Mutations in an antibody Fv designed against an HTH lacI-type domain-containing protein

The target was an HTH lacI-type domain-containing protein: MSWFRLGKKRSSFGRLLDEEGVTQEEVAKASNVGHTTISKLCNDDTYTVKYSTGEKIKKGLKKLGYDKNVDKYLGM

The starting Fv had these heavy (HC) and light (LC) chains, each numbered sequentially: VH: QVQLVQSGAEVKKPGASVKVSCKAFGYTFTDSYIHWVRQAPGQGLEWVGWIITDNGITNYAQKFQGRVTMTRDTSISTAYMELSRLRSDDTAVYYCARTIFGYRELDIWGQGTMVTVSS VL: DIQMTQSPSSVSASVGDRVTIACRASESINKHLNWYQQRPGKAPQLLIYAASTLQSGVPSRFSGSGSGTDFTLTINSLQPEDFATYYCQQDRRRRYTFGGGTKLEIK

Co-folded model of the target and the binder:
């Protein structure tokens, strides 16, 4: 059962997190990036982040066991 | 080459605590998790928890919450697991195992440490 | 937590046989499933990760398959050194869980 059933728009980044079994809170903590930023990335395909924020998110995802190129998901 | 070397066997009485060490060789210790997994005699593997070695953040299996503490000393590339208020059913071999950042599997295991709890 | 169920709990087979071991997760874990081999008196060793990827140095007679909740480990052309207990383990969630193990006995 998908979280997306509840009518929230889910971006490709949000679907990546669901596939990898990590929560938005885990990414925010692991990357040291605000919850609001992660939520926007997960719910809006047009939302993009600064390069420095994107690098933090990549480092966080690596800690969470994901070490593949995510630039397209971050609008980079 | 890459290996995890654990401290020696322990014999404890019920109610005591035990602290097992796991020293890492051949890789950058702070690029990893150290997990602890135990195996009672004749039984299967049971995950106890992990520690992120660079910042010390931990996650424990619910059954061990309140009794287990995992720590590390990055200066000597060593992780520790302490289990308190020991019971006879804590008798097991305790393994450490690593996960390298970017991955999730337990790719390298220590040799195991036998902890015997008896009166 | 996600429960992992292995079957059978034990199996006897002859050298040269094909053996299949099943693992079922209590909820979908996509491909976040690992297999470990434990020989008597030894620490476990990683065989397969991400459901089907062989760890470096693991013989090609081992293969893994499955996605979602149902997974299999297959050993083609069983060898004497394959006498061991095999464990599945999920890493979909931050709290890892193991299956109960399958003991493989060589006839």
């Amino acid at each position: 059962m998908s979280w997306f059933r509840l009518g929230k728009k889910r971006s490709s980044f949000g679907r990546l997190l669901d596939e990898e079994g990590v929560t938005q809170e885990e990414v925010a903590k692991a990357s040291n990036v605000g919850h609001t930023t992660i939520s926007k990335l997960c719910n809006d395909d047009t939302y993009t982040v600064k390069y420095s924020t994107g690098e933090k998110i990549k480092k966080g995802l690596k800690k969470l066991g994901y070490d593949k190129n995510v630039d397209k998901y971050l609008g980079m | 080459q890459v290996q995890l070397v654990q401290s020696g066997a322990e014999v404890k009485k019920p109610g005591a605590s035990v602290k097992v060490s796991c020293k890492a060789f051949g890789y950058t210790f702070t690029d990893s998790y150290i997990h602890w997994v135990r195996q009672a005699p004749g039984q299967g593997l049971e995950w106890v928890g992990w520690i992120i070695t660079d910042n010390g953040i931990t996650n424990y299996a619910q059954k061990f919450q309140g009794r287990v503490t995992m720590t590390r000393d990055t200066s000597i590339s060593t992780a520790y697991m302490e289990l308190s208020r020991l019971r006879s059913d804590d008798t097991a071999v305790y393994y450490c195992a690593r996960t390298i950042f970017g991955y999730r599997e337990l790719d390298i295991w220590g040799q195991g440490t036998m902890v015997t709890v008896s009166s | 937590d996600i429960q992992m169920t292995q079957s059978p709990s034990s199996v006897s087979a002859s050298v040269g046989d094909r053996v299949t071991i099943a693992c079922r997760a209590s909820e979908s874990i996509n491909k976040h499933l690992n297999w470990y081999q434990q020989r008597p008196g030894k620490a476990p060793q990683l065989l397969i990760y991400a459901a089907s990827t062989l760890q470096s140095g693991v013989p090609s007679r081992f293969s893994g398959s499955g996605s979602g909740t149902d997974f299999t480990l297959t050993i083609n052309s069983l060898q004497p050194e394959d006498f061991a207990t095999y464990y599945c383990q999920q890493d979909r969630r931050r709290r890892y869980t193991f299956g109960g193990g399958t003991k493989l006995e060589i006839k």

Nothing here was measured; every structure and every effect on binding is a computed prediction.

The first mutant, HC Y103W, enlarged a CDR-H3 tyrosine that only grazed target G65. Its predicted binding trailed that of the starting design, which remained the template, meaning the best design so far. No reliable bound structure emerged to explain the loss.

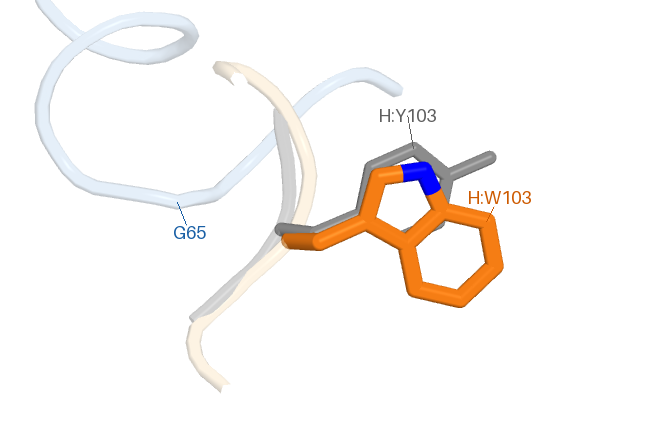
HC Y103W beside target G65, with the old side chain gray, the new one orange and the target blue. The close-ups each come from a single predicted structure, whose polar contacts are dashed; a bond that most other predictions lack is treated as absent in the text.

HC D54T + HC G102R + LC N30L altered residues that made, respectively, a salt bridge to target K63, a backbone-to-backbone hydrogen bond with target K62 and a hydrogen bond to the backbone of target E19. Predicted engagement of the target waned sharply. The complex could not be modelled with confidence. Threonine cannot form a salt bridge, nor can a leucine side chain donate a hydrogen bond, but no single mutation could be blamed.

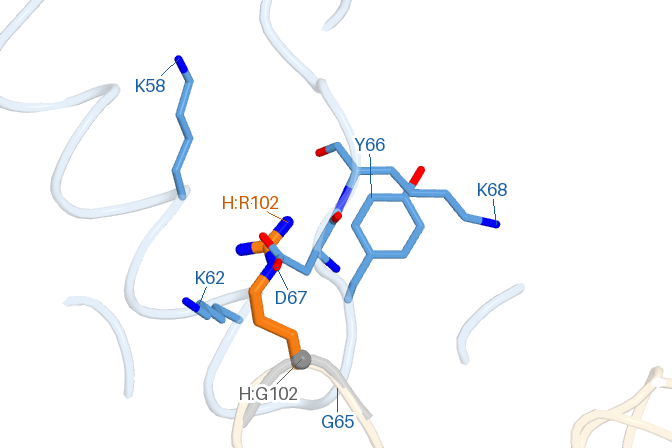
HC G102R, overlaid on the template's pose, near target K62, G65 and D67.

HC Y103N put a small amide in place of the ring that brushed target G65. The predicted effect on binding was unfavorable. The mutant's placement was uncertain, and tyrosine's faint contact did not explain why both a larger and a smaller residue fell short.

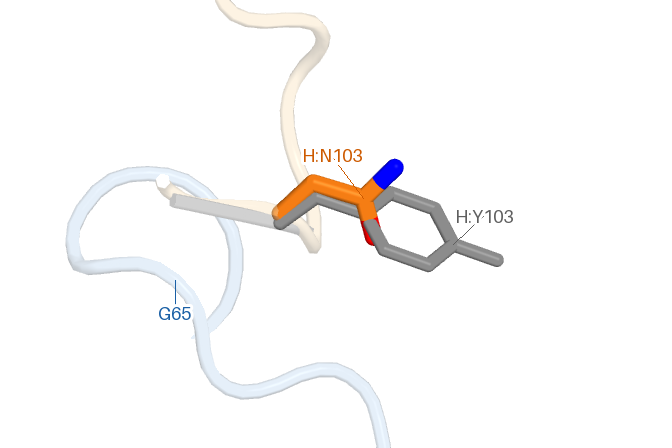
HC Y103N beside target G65.

HC G102E + LC H32F + LC R93K changed the glycine bonded to target K62, a histidine lightly touching target E19 and E20, and an arginine grazing target G21. Computed binding fell far behind that of the template. No dependable pose was found. This was a second large loss involving HC G102, although the accompanying mutations again obscured the cause.

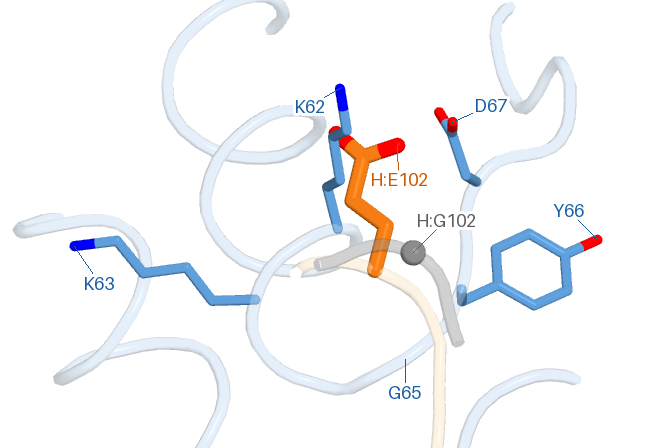
HC G102E, overlaid on the template's pose, near target K62, G65 and D67.

HC Y33S + HC R104H + LC R92K replaced three side chains that hydrogen-bonded to the target's backbone. HC Y33 bonded to and rested against target K63. HC R104 bonded to target E20 and L64 and also paired with the charge of E20, while LC R92 bonded to target D18 and E19 and lay against G21. Modelled engagement weakened greatly, and no trustworthy complex emerged. All three replacements were shorter and may have failed to reach those partners.

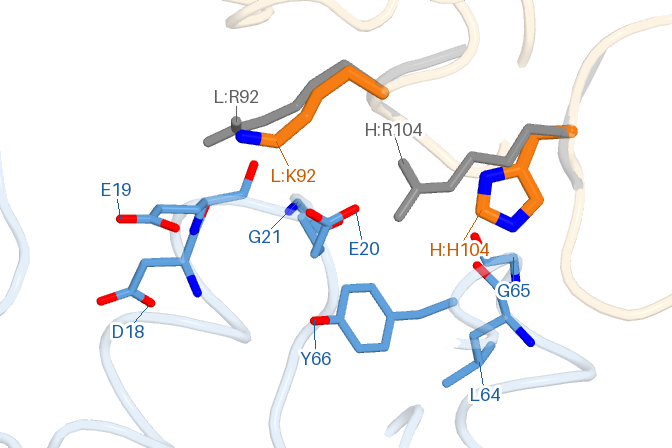
HC R104H and LC R92K, overlaid on the template's pose, near target D18 to G21 and L64.

HC G102L changed only the glycine whose backbone bonded to target K62. Its predicted effect was strongly unfavorable. Although the bound geometry was unresolved, the loss could be assigned to one position. Glycine takes little room and permits backbone angles that strain other residues, and either property may have helped CDR-H3 approach the target helix.

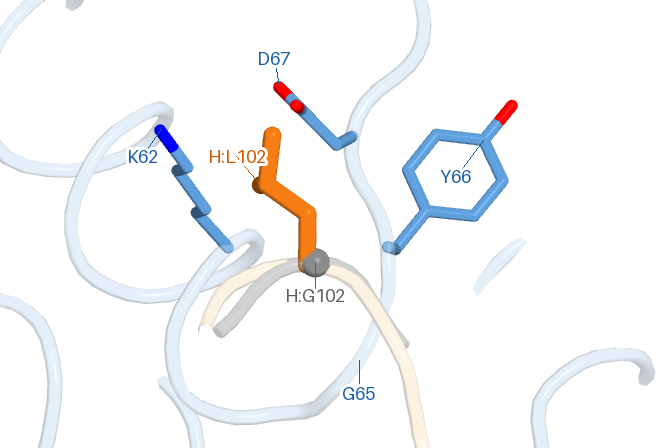
HC G102L, overlaid on the template's pose, near target K62 and G65 to D67.

HC Y33F + HC Y103D + LC R92F changed the tyrosine bonded to target K63, the tyrosine near target G65 and the arginine bonded to target D18 and E19. Predicted binding lagged far behind the template's, with no convincing pose. Removing the HC Y33 hydroxyl or adding an acid to CDR-H3 might have mattered, but the three effects could not be separated.

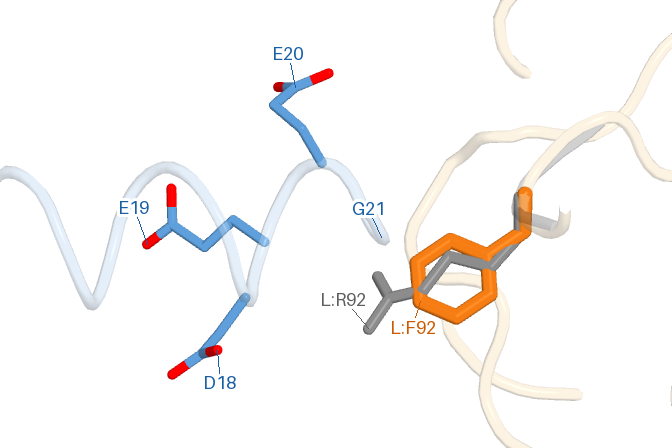
LC R92F in the triple mutant, overlaid on the template's pose, near target D18 to G21.

LC R92F was then made alone, replacing the CDR-L3 arginine that bonded to the backbone of target D18 and E19 and leaned on G21. Predicted engagement intensified, and this mutant became the template. The phenylalanine lay against target E20 and G21, and LC H32 gained a hydrogen bond to target E20. A glycine leaves its backbone accessible to a flat ring, and this packing, with the new bond, probably outweighed the bonds surrendered. The preceding loss therefore seemed to depend on the HC mutations.

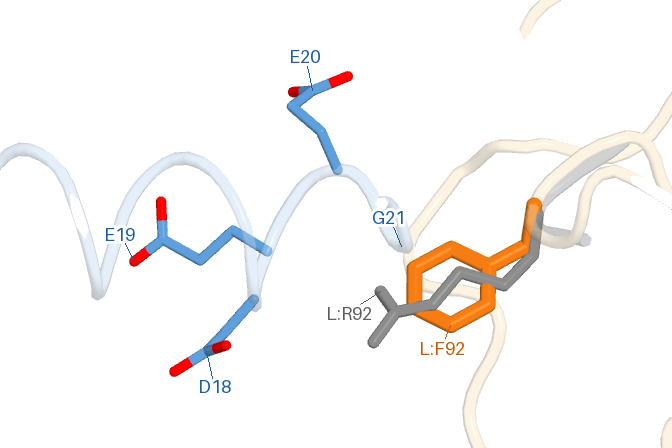
LC R92F beside target D18 to G21.

HC F101M + LC F92N + LC R94K altered three packing residues, which covered target K62 and K63, E20 and G21, and E26 and L64, respectively. The computed effect on binding was highly unfavorable. The Fv could not be placed reliably, but removing two aromatic rings at once plausibly cost too much packing surface.

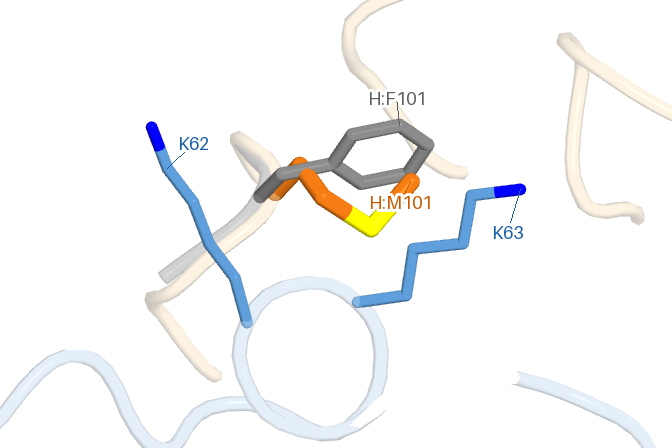
HC F101M, overlaid on the template's pose, near target K62 and K63.

HC Y103E + LC H32Q + LC R93G replaced the histidine now bonded to target E20, along with two residues that skimmed target G65 and G21. Modelled binding fell short of the template's. The Fv adopted a different pose, with HC E103 just reaching target K8 and neither new LC residue holding a steady contact. Losing the histidine's bond may have contributed to the shift.

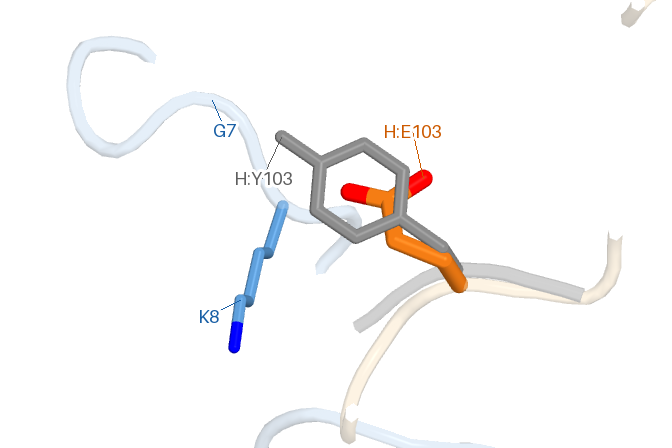
HC Y103E near target G7 and K8, with the template overlaid on the new pose.

HC N55D gave a negative charge to a CDR-H2 position in marginal contact with target K63. Engagement strengthened in the prediction, and the mutation joined LC R92F in the template. HC D55 formed a salt bridge with target K63, alongside the one from HC D54. Because aspartate and asparagine are nearly the same shape, charge was the likely source of the gain.

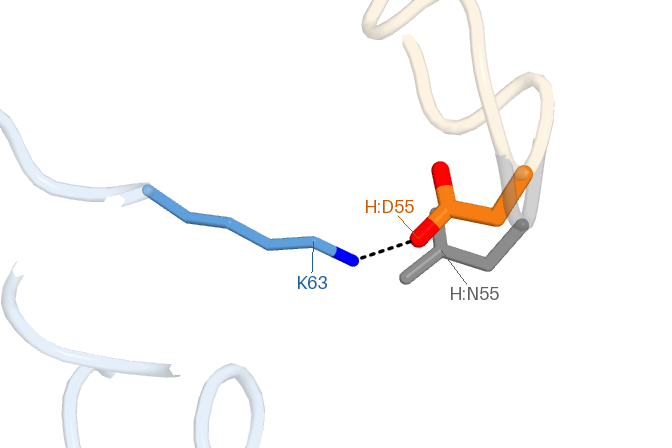
HC N55D beside target K63.

HC D55E + HC F101W + LC F92M lengthened that acid, enlarged the ring lying on target K62 and K63, and replaced the ring on target E20 and G21. The predicted effect was severely unfavorable, and the new contacts could not be trusted. Two larger side chains may have crowded target K63, though neither was tested alone.

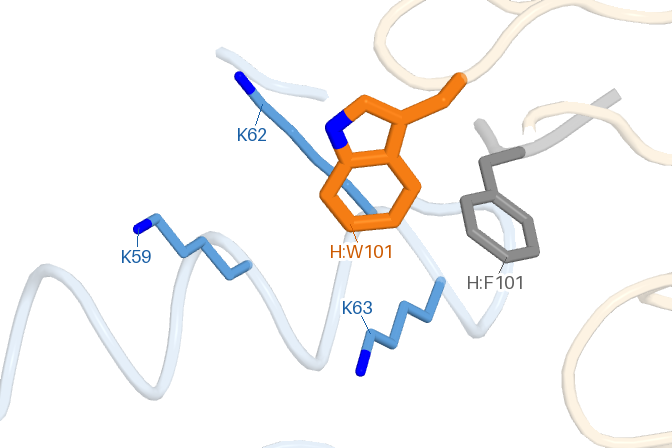
HC F101W near target K59, K62 and K63.

HC Y33R + HC F101Y + LC F92H changed the tyrosine bonded to the backbone of target K63 and the same two packing rings. Predicted binding was weaker than the template's. HC R33 only brushed target K63 and L64, HC Y101 preserved the packing on target K62 and K63, and LC H92 covered target G21 but not E20. Elsewhere, HC I52 and HC I57 settled against target K63 and K29, respectively, and HC R104 moved a backbone bond from target L64 to G65. The added packing apparently did not repay the lost contacts.

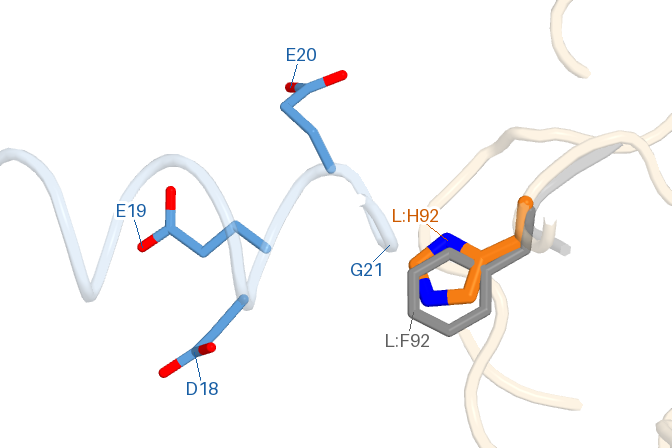
LC F92H beside target D18 to G21.

HC D54R + HC D55Y + LC F92R removed both acids paired with target K63 and restored arginine in place of the ring on target E20 and G21. Computed engagement dropped steeply, leaving no credible pose. Reversing the helpful LC mutation probably compounded the loss of both salt bridges, and HC R54 may also have repelled the target lysine.

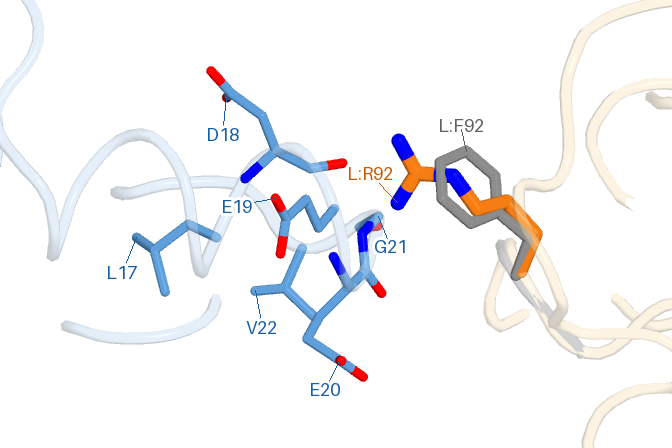
LC F92R, overlaid on the template's pose, near target L17 to V22.

HC G102Q placed a flexible polar side chain on the residue bonded to the backbone of target K62. The expected effect on binding was unfavorable. Glutamine kept that bond and added packing against target K62 and D67, while HC R104 gained a bond to the backbone of target G65. These contacts did not explain the loss. Strain in the loop would fit both this result and the larger penalty for leucine.

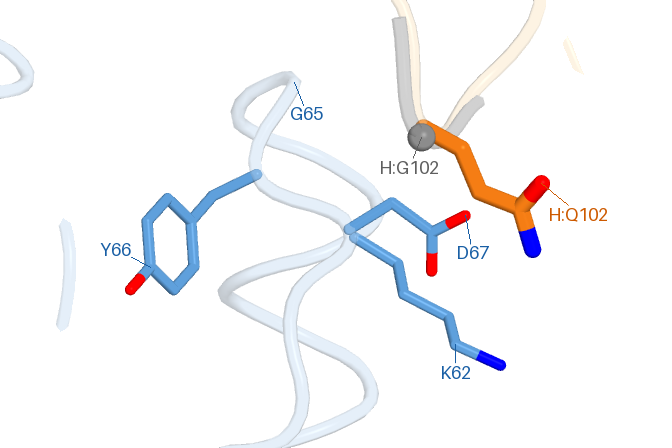
HC G102Q near target K62 and G65 to D67.

HC Y103R + LC F92M + LC R93N replaced the tyrosine grazing target G65, the ring on target E20 and G21, and an arginine that by now bonded to the backbone of target G21. Predicted binding surpassed that of the template, and all three mutations were carried forward. LC M92 maintained the packing, while HC R103 and LC N93 made only glancing contact with target G65 and G21, respectively. HC R104 shifted a backbone bond from target L64 to G65, and LC R94 gave up packing against target E26 while gaining a bond to the backbone of target G21. The benefit may have come through these repositioned neighbors, but no one mutation could take the credit.

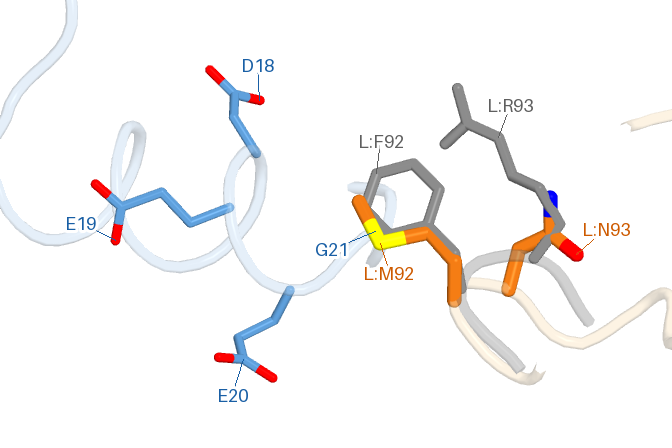
LC F92M and LC R93N beside target D18 to G21.

LC R94F removed the arginine that bonded to the backbone of target G21 and formed a salt bridge with target E26. Modelled engagement waned drastically. No reliable structure resulted, but a phenyl ring offers neither a charge nor a hydrogen bond donor, which probably accounted for the loss. The same exchange had helped two positions earlier in the loop, so its value depended on the local partners.

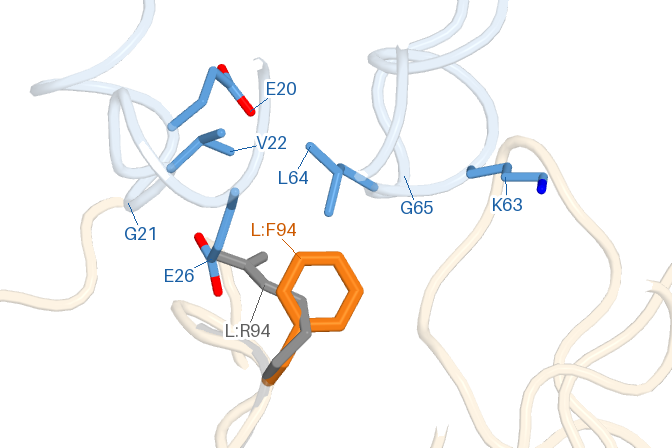
LC R94F, overlaid on the template's pose, near target G21, E26 and L64.

LC K31S shortened a CDR-L1 lysine that had no lasting contact with the target. Its predicted effect was essentially null, and it was not kept. Serine found no stable partner either, as would be expected outside the interface.

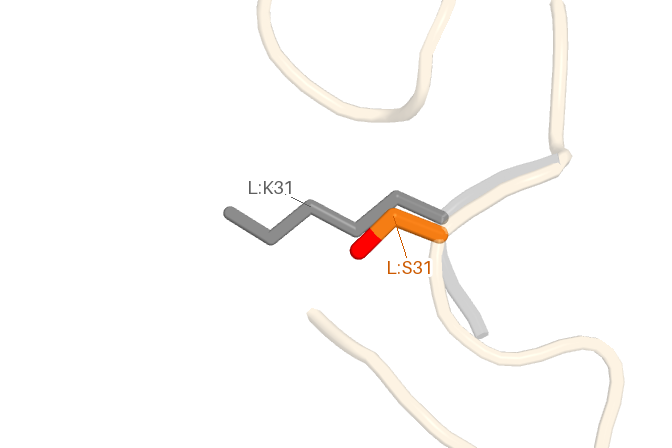
LC K31S, with no target residue close enough to be drawn.

The best design overall differed from the start by HC N55D + HC Y103R + LC R92M + LC R93N. It was predicted to bind far better than the start, and its interface was modelled with confidence.

Its sequence was: VH: QVQLVQSGAEVKKPGASVKVSCKAFGYTFTDSYIHWVRQAPGQGLEWVGWIITDDGITNYAQKFQGRVTMTRDTSISTAYMELSRLRSDDTAVYYCARTIFGRRELDIWGQGTMVTVSS VL: DIQMTQSPSSVSASVGDRVTIACRASESINKHLNWYQQRPGKAPQLLIYAASTLQSGVPSRFSGSGSGTDFTLTINSLQPEDFATYYCQQDMNRRYTFGGGTKLEIK

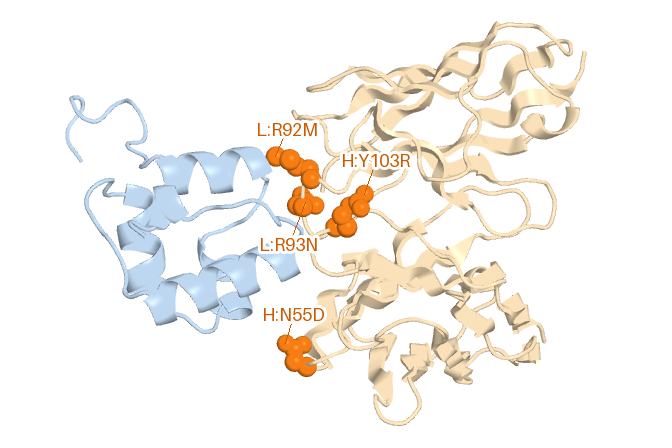
The whole final complex, with the target pale blue, the binder pale orange and the side chains that differ from the start as orange spheres.

The predictions favored a binder that gripped two helix ends and the loops following them. Around target K62 to G65, they favored aspartates at HC 54 and 55 to pair with target K63, tyrosine at HC 33 to bond to its backbone, phenylalanine at HC 101 to lie across both lysines, and glycine at HC 102. Arginine at HC 104 linked this patch to target E20. Around target E19 to G21, the favored design had hydrogen-bonding side chains in LC N30 and LC H32, a nonpolar residue at LC 92 (phenylalanine, or methionine with its accompanying mutations), and arginine at LC 94 to reach target G21 and E26.

The clearest things to avoid, according to the single-mutation predictions, were a side chain at HC 102, phenylalanine at LC 94, and tryptophan or asparagine at HC 103. The preferences at HC 33, 54, 101 and 104 and at LC 30 and 32 were less certain, because they rested on modelled contacts and on mutants with several changes at once.